# Side-chain swaps in a nanobody against an HMA domain protein

The target is a protein from Gemmatimonadota that contains a heavy-metal-associated (HMA) domain.

Target sequence: MTQRSPAQPAVTQPASASRTVTLAVKGMTCAGCVLGTQKVLTRLPGVAKADVSYEKGTAVVTYDPAKVTVEQMIAAIKTLGYTASIVAPATG

Starting nanobody, numbered sequentially along the chain: EVQLVESGGGLVEAGGSLRLSCVASGLTSDDYVMAWFRQVPGQEREFVSHIFWEFDGTYYADSVKGRFTISRDNAKNAMYLQMNELKPDDTAVYYCAAMEFTALGLTEAEEYAFWGQGTQVTVSS

A model of the two together, with the target as the first chain:
Amino acid sequence: MTQRSPAQPAVTQPASASRTVTLAVKGMTCAGCVLGTQKVLTRLPGVAKADVSYEKGTAVVTYDPAKVTVEQMIAAIKTLGYTASIVAPATG
Amino acid sequence: EVQLVESGGGLVEAGGSLRLSCVASGLTSDDYVMAWFRQVPGQEREFVSHIFWEFDGTYYADSVKGRFTISRDNAKNAMYLQMNELKPDDTAVYYCAAMEFTALGLTEAEEYAFWGQGTQVTVSS
Repeated sequence: MTQRSPAQPAVTQPASASRTVTLAVKGMTCAGCVLGTQKVLTRLPGVAKADVSYEKGTAVVTYDPAKVTVEQMIAAIKTLGYTASIVAPATG
Repeated sequence: EVQLVESGGGLVEAGGSLRLSCVASGLTSDDYVMAWFRQVPGQEREFVSHIFWEFDGTYYADSVKGRFTISRDNAKNAMYLQMNELKPDDTAVYYCAAMEFTALGLTEAEEYAFWGQGTQVTVSS
């Protein structure tokens, strides 16, 4: 029996502290724009991962809500000359 | 240490154009944000535009958007501001500024660690 499955990662990022948000990002006019969007998001403290899709115009951000807000993510994207908004659920 | 030198200022008639240059030395990496600010005597420095040194990304104050274009040439360690459709209200000392890349505070002059000497732009009516 392996002993790895019950251990939390050595990094102190428990799963209950991580959340995911999808942002619609308008203004990315080239595939190279993905790098800037990813970097401004990952430089925010508390962002673990930012998956940016030029084709869909989205950023899927994994973050610690105790350290960063979605408003801060939107502001960071604005510094590139883009705009961002939360992708509303179908019922929203 | 980062050093910034502006050039290209001068006197121009309203509706005219100028191109400012900022030559940087001492950049230790591409991990910087470079910006233009301007100042009228007796007022705080006003944000004009910024550009990321490593990747695509530019931002403009509303008062200059559509008229000014920021650009860079990393091979020459230079940043430029093309100013078109100039108005008397654009009259100011223009400063080149730099800071290490961060995601927030990029329009706040107090966040910028390095500054040039400034170049005067005067737009006559």

The target site is largely helical, with hydrophobic Leu35, Val40, Leu44 and Leu80 alongside polar Thr79 and positively charged Lys39, Arg43 and Lys78.

All structures and outcomes here come from computational predictions, not measurements. Each trial makes one swap in the reference, the best binder so far.

## Phenylalanine in place of Tyr59

How would binding shift with phenylalanine at binder position 59? It would probably not shift. In CDR2, Tyr59 rests against target Lys78, and phenylalanine keeps that contact while adding target Thr79. The hydroxyl seems dispensable, but removing it brings no advantage, so tyrosine stays.

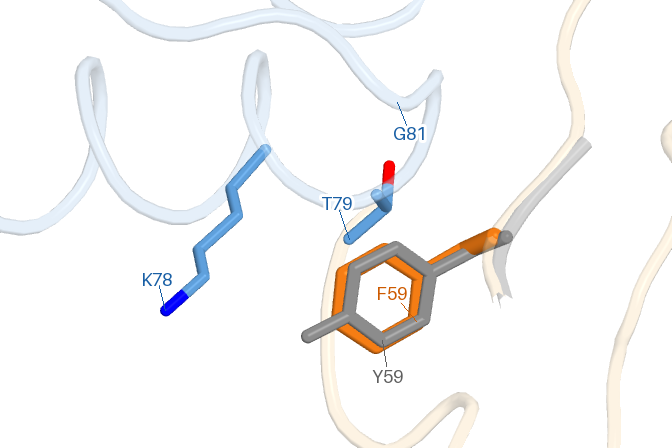
Phenylalanine (orange) in place of Tyr59 (gray), with target Lys78, Thr79 and Gly81 (blue). Each close-up shows one of several predicted models, with close polar atoms joined by dashes; the discussion ignores those that don't recur across predictions.

## Leucine in place of Gly57

Would the Leu57 variant be preferred over the reference? No, the reference is predicted to bind far better. Gly57 in CDR2 only grazes target Leu80. A side chain may crowd this spot, disturbing the backbone hydrogen bonds from binder Thr58 to target Leu80 and Gly81.

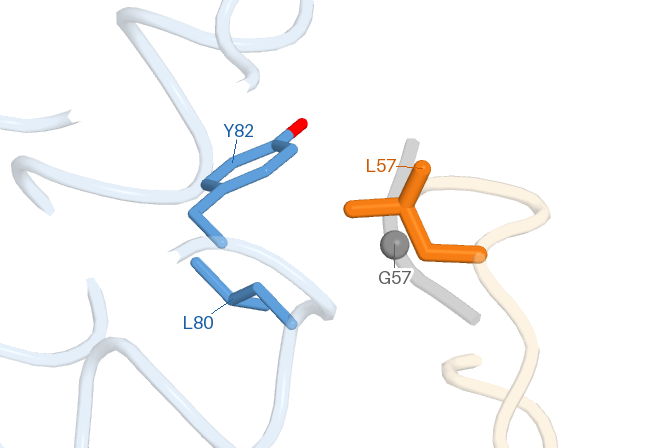
Leucine in place of Gly57, with target Leu80 and Tyr82.

## Arginine in place of Leu104

Is the nanobody a worse binder with arginine at 104? Yes, it is predicted to bind worse. Leu104 in CDR3 lies against target Leu44. The variant cannot be placed reliably, but a charged group probably suits this hydrophobic contact poorly.

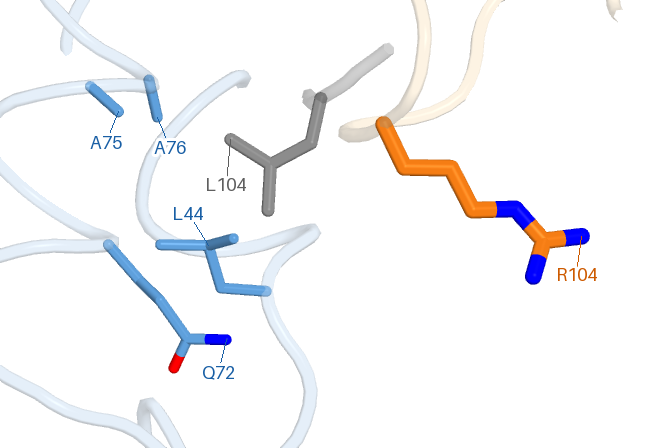
Arginine in place of Leu104, with target Leu44, Gln72, Ala75 and Ala76.

## Arginine in place of Gly57

How does the Arg57 variant fare compared with the reference? It fares far worse in the prediction. Charged and hydrophobic replacements both lose beside target Leu80, which suggests that glycine's small size or backbone freedom is what matters.

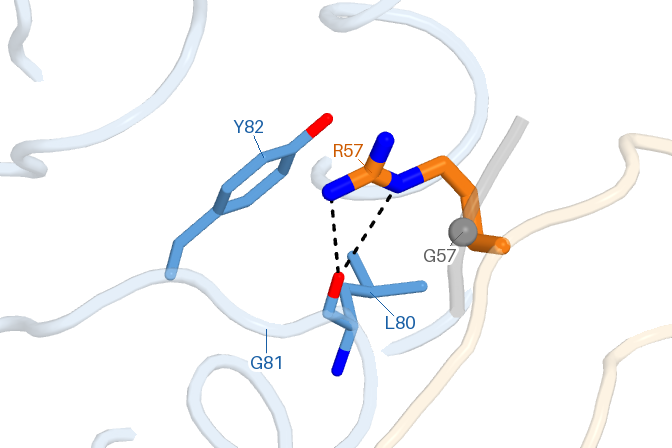
Arginine in place of Gly57, with target Leu80, Gly81 and Tyr82.

## Leucine in place of Phe52

Does leucine at 52 leave the binder's affinity intact? No, predicted affinity drops sharply. Phe52 in CDR2 covers target Val40, Thr79 and Leu80. Leucine is also hydrophobic, but probably cannot span this patch as the broad ring does.

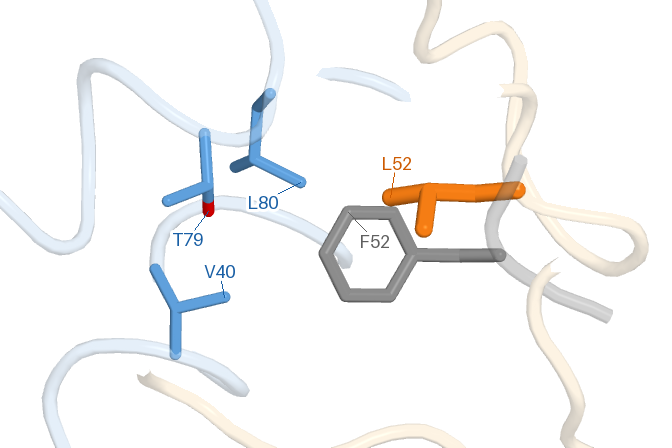
Leucine in place of Phe52, with target Val40, Thr79 and Leu80.

## Leucine in place of Phe55

How would binding shift if the binder took on leucine at 55? It would likely weaken. Phe55 in CDR2 nestles against target Leu35, Gly36, Lys39 and Leu80. A flat ring plausibly fits the helix surface exposed by that glycine better than a branched side chain.

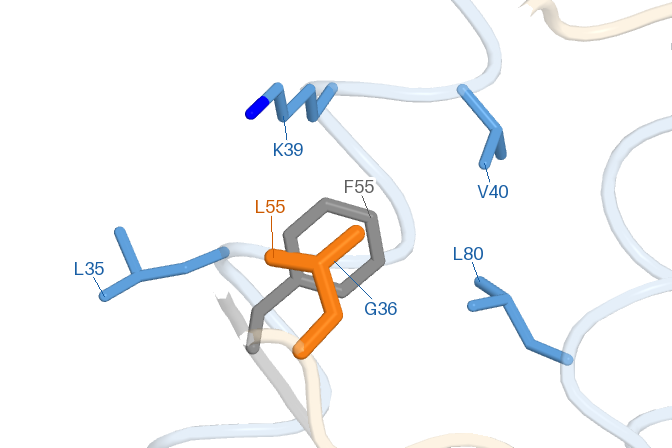
Leucine in place of Phe55, with target Leu35, Gly36, Lys39, Val40 and Leu80.

## Isoleucine in place of Asp31

Would the Ile31 variant be preferred for engaging the target? No, the reference is expected to bind much better. Asp31 in CDR1 forms a salt bridge with target Arg43. Isoleucine cannot pair with that positive charge, which may explain the loss.

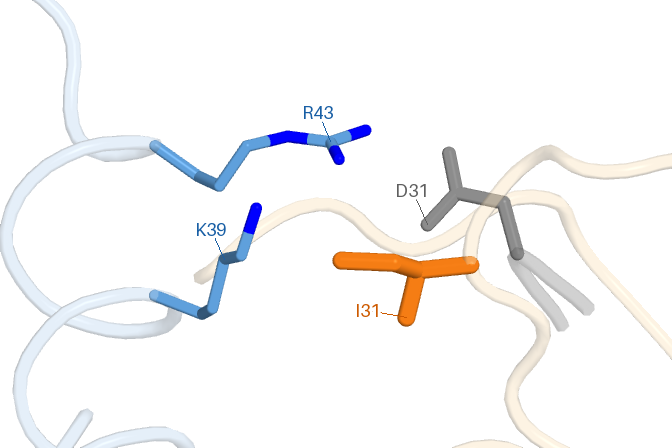
Isoleucine in place of Asp31, with target Lys39 and Arg43.

## Asparagine in place of His50

Is the nanobody a worse binder with asparagine at 50? Yes, its modelled binding is far worse. His50 in CDR2 presses against target Thr79 and hydrogen-bonds to its backbone. Asparagine can also form hydrogen bonds, but may lack the reach and the ring's packing surface.

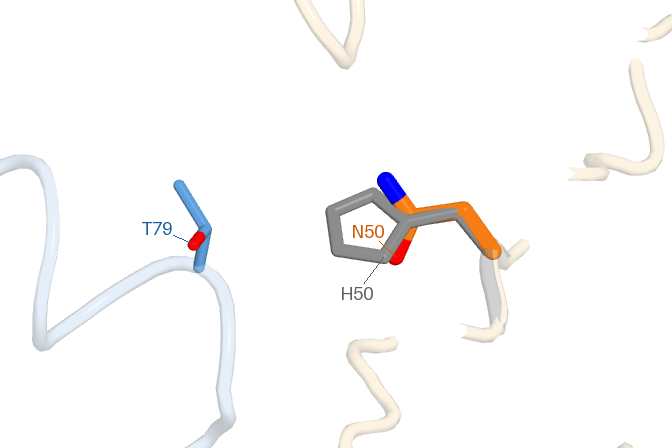
Asparagine in place of His50, laid onto the earlier design's pose, with target Thr79.

## Tryptophan in place of Ala103

How does the Trp103 variant compare with the reference? It is predicted to fare worse. Ala103 in CDR3 sets its methyl group against target Val40 and Leu44. The variant's placement is uncertain, but tryptophan is probably too bulky here.

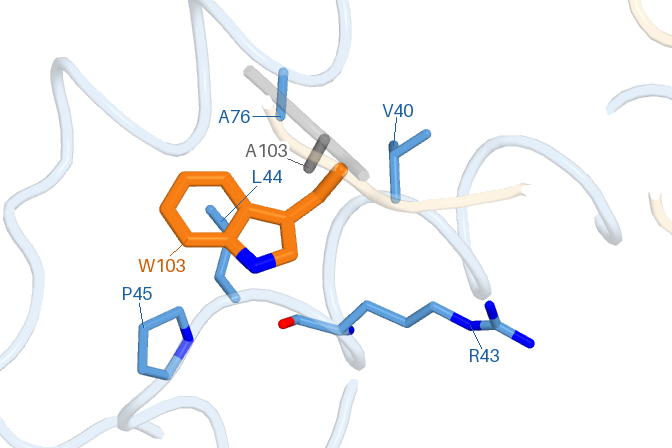
Tryptophan in place of Ala103, with target Val40, Arg43, Leu44, Pro45 and Ala76.

## Glycine in place of Ala103

Does glycine at 103 preserve the binder's affinity? No, computed affinity drops. Glycine removes the methyl that meets target Val40 and Leu44, and may loosen the loop. With both larger and smaller residues losing, alanine appears well sized.

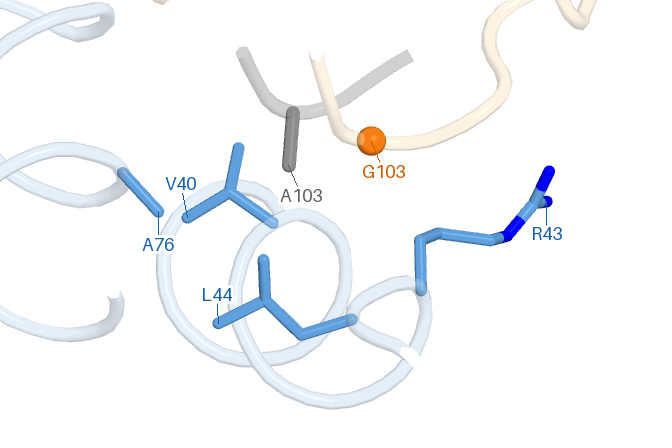
Glycine in place of Ala103, with target Val40, Arg43, Leu44 and Ala76.

## Asparagine in place of Thr102

How would binding shift with asparagine at binder position 102? It would probably strengthen, and this variant replaces the starting design as the reference. Thr102 in CDR3 has no lasting target contact, and asparagine only brushes target Arg43.

The surrounding contacts change more. Binder Ala103 now meets target Arg43, and binder Leu104 gains target Gln72 and Ala76. Meanwhile, target Arg43 loses its salt bridge to binder Asp31 and its hydrogen bond to the backbone of binder Phe101. The benefit may come from CDR3 settling into closer packing.

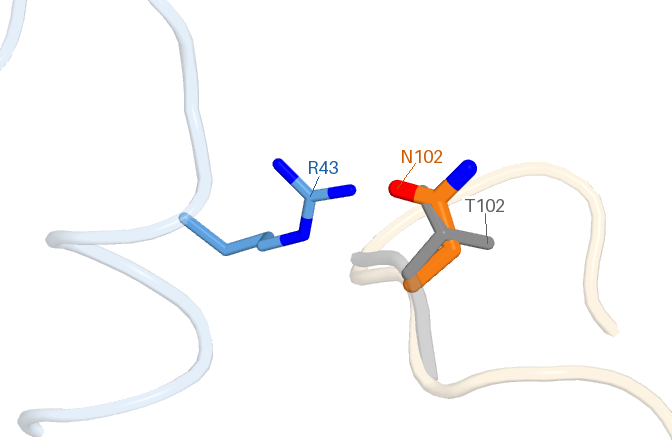
Asparagine in place of Thr102, with target Arg43.

## Tyrosine in place of Leu104

Would the Tyr104 variant be preferred over the reference? No, the reference is predicted to bind far better. Binder Leu104 now sits among target Leu44, Gln72, Ala75 and Ala76. Tyrosine's long ring and polar tip probably fit this niche poorly.

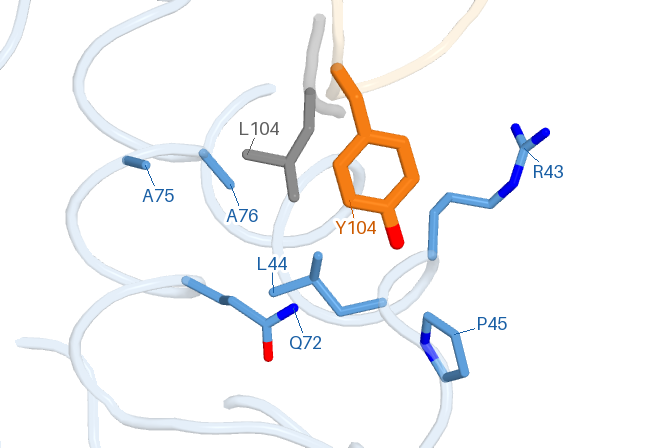
Tyrosine in place of Leu104, with target residues including Leu44, Gln72, Ala75 and Ala76.

## Tyrosine in place of Phe55

Is the nanobody a worse binder with tyrosine at 55? Yes, it is expected to bind far worse. The swap only adds a hydroxyl to the ring lying against target Leu35, Gly36, Lys39 and Leu80. No dependable structure shows why this hurts, but the hydroxyl may clash or be buried without a partner.

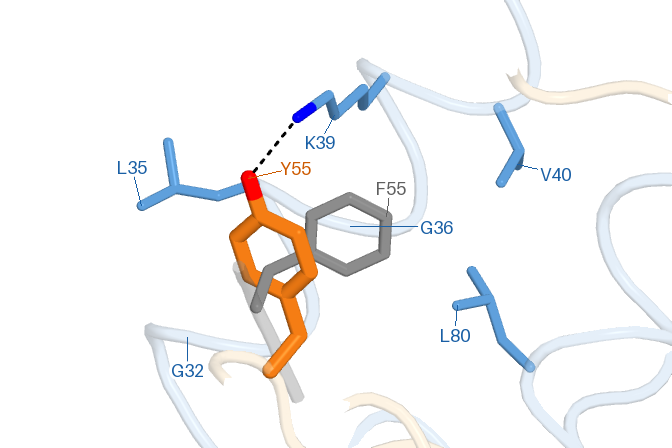
Tyrosine in place of Phe55, with target residues including Gly32, Leu35, Gly36 and Leu80.

## Arginine in place of Leu104, revisited

How does the Arg104 variant fare now that the binder carries Asn102? It fares far worse than the reference in the prediction. The penalty is larger than before, perhaps because leucine now has more to lose, touching target Gln72, Ala75 and Ala76 as well as Leu44.

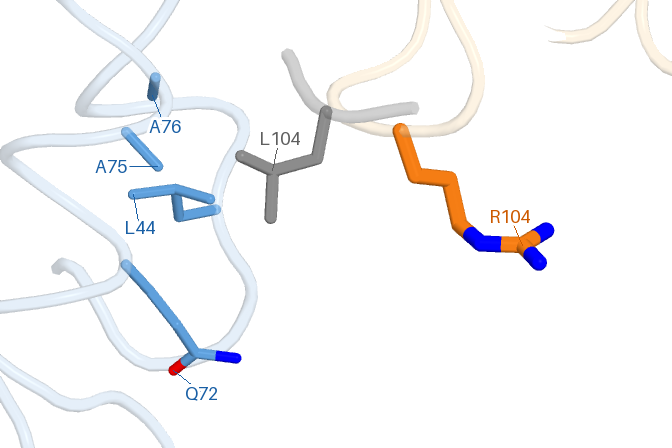
Arginine in place of Leu104, with target Leu44, Gln72, Ala75 and Ala76.

## Leucine in place of Met34

Does leucine at 34 leave the binder's affinity unchanged? No, predicted affinity actually increases, and the swap is carried forward. Neither residue at this CDR1 position touches the target consistently, so contacts do not explain the gain.

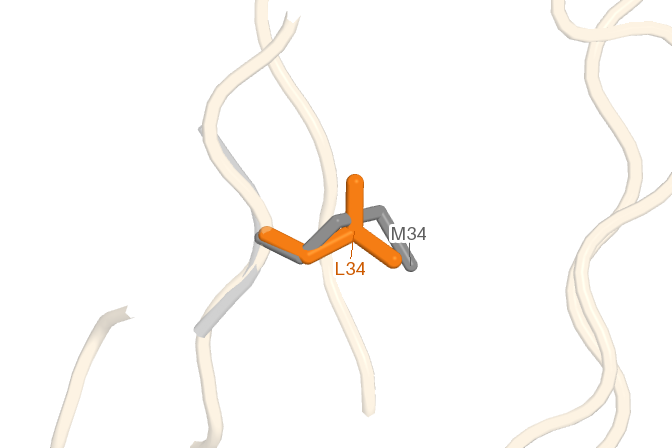
Leucine in place of Met34, with no target residue close enough to draw.

## Glycine in place of Glu54

How would binding shift if the binder took on glycine at 54? It would probably strengthen, so this swap is kept too. Glu54 in CDR2 leans on target Lys39 and forms a salt bridge with it, whereas glycine makes no persistent contact.

Exposed salt bridges often contribute little, and glycine may let the loop relax. In the resulting design, target Lys39 pairs with binder Asp31, which may compensate.

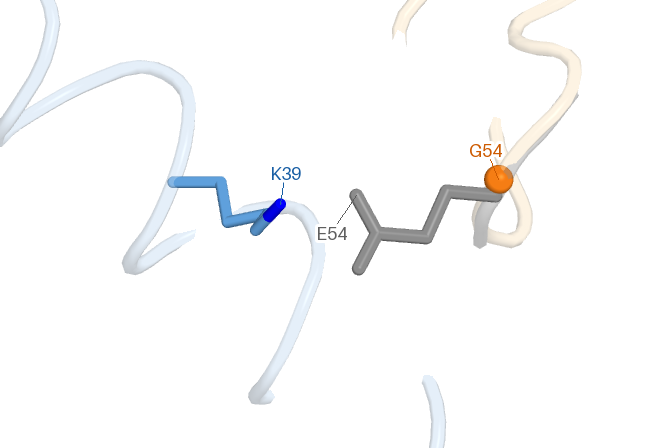
Glycine in place of Glu54, with target Lys39.

## What this target wants from a binder

The best design combines Leu34, Gly54 and Asn102, and is predicted to bind far better than the start, with a confidently modelled interface.

Final sequence: EVQLVESGGGLVEAGGSLRLSCVASGLTSDDYVLAWFRQVPGQEREFVSHIFWGFDGTYYADSVKGRFTISRDNAKNAMYLQMNELKPDDTAVYYCAAMEFNALGLTEAEEYAFWGQGTQVTVSS

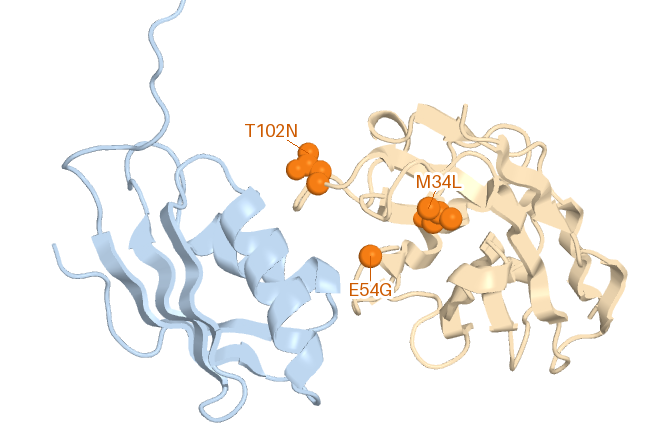
The final complex, with the target pale blue, the binder pale orange and side chains that differ from the start as orange spheres.

The predictions favor closely fitted hydrophobic side chains on the binder: Phe52 and Phe55 over target Val40 and Leu80, a small Ala103, and Leu104 between target Leu44 and Ala76. Binder Phe101 and Leu106 add packing but are untested, while tyrosine and phenylalanine serve about equally at 59.

Among the binder's polar contacts, they favor His50 against target Thr79 and an acidic Asp31 near target Lys39 and Arg43, along with Gly57 beside the backbone hydrogen bonds of Thr58.

They disfavor leucine at 52 or 55, a hydroxyl on ring 55, bulk at 57, resizing 103, and arginine or tyrosine at 104. The predicted gains come from keeping the packed core and changing positions at its edge or away from the target.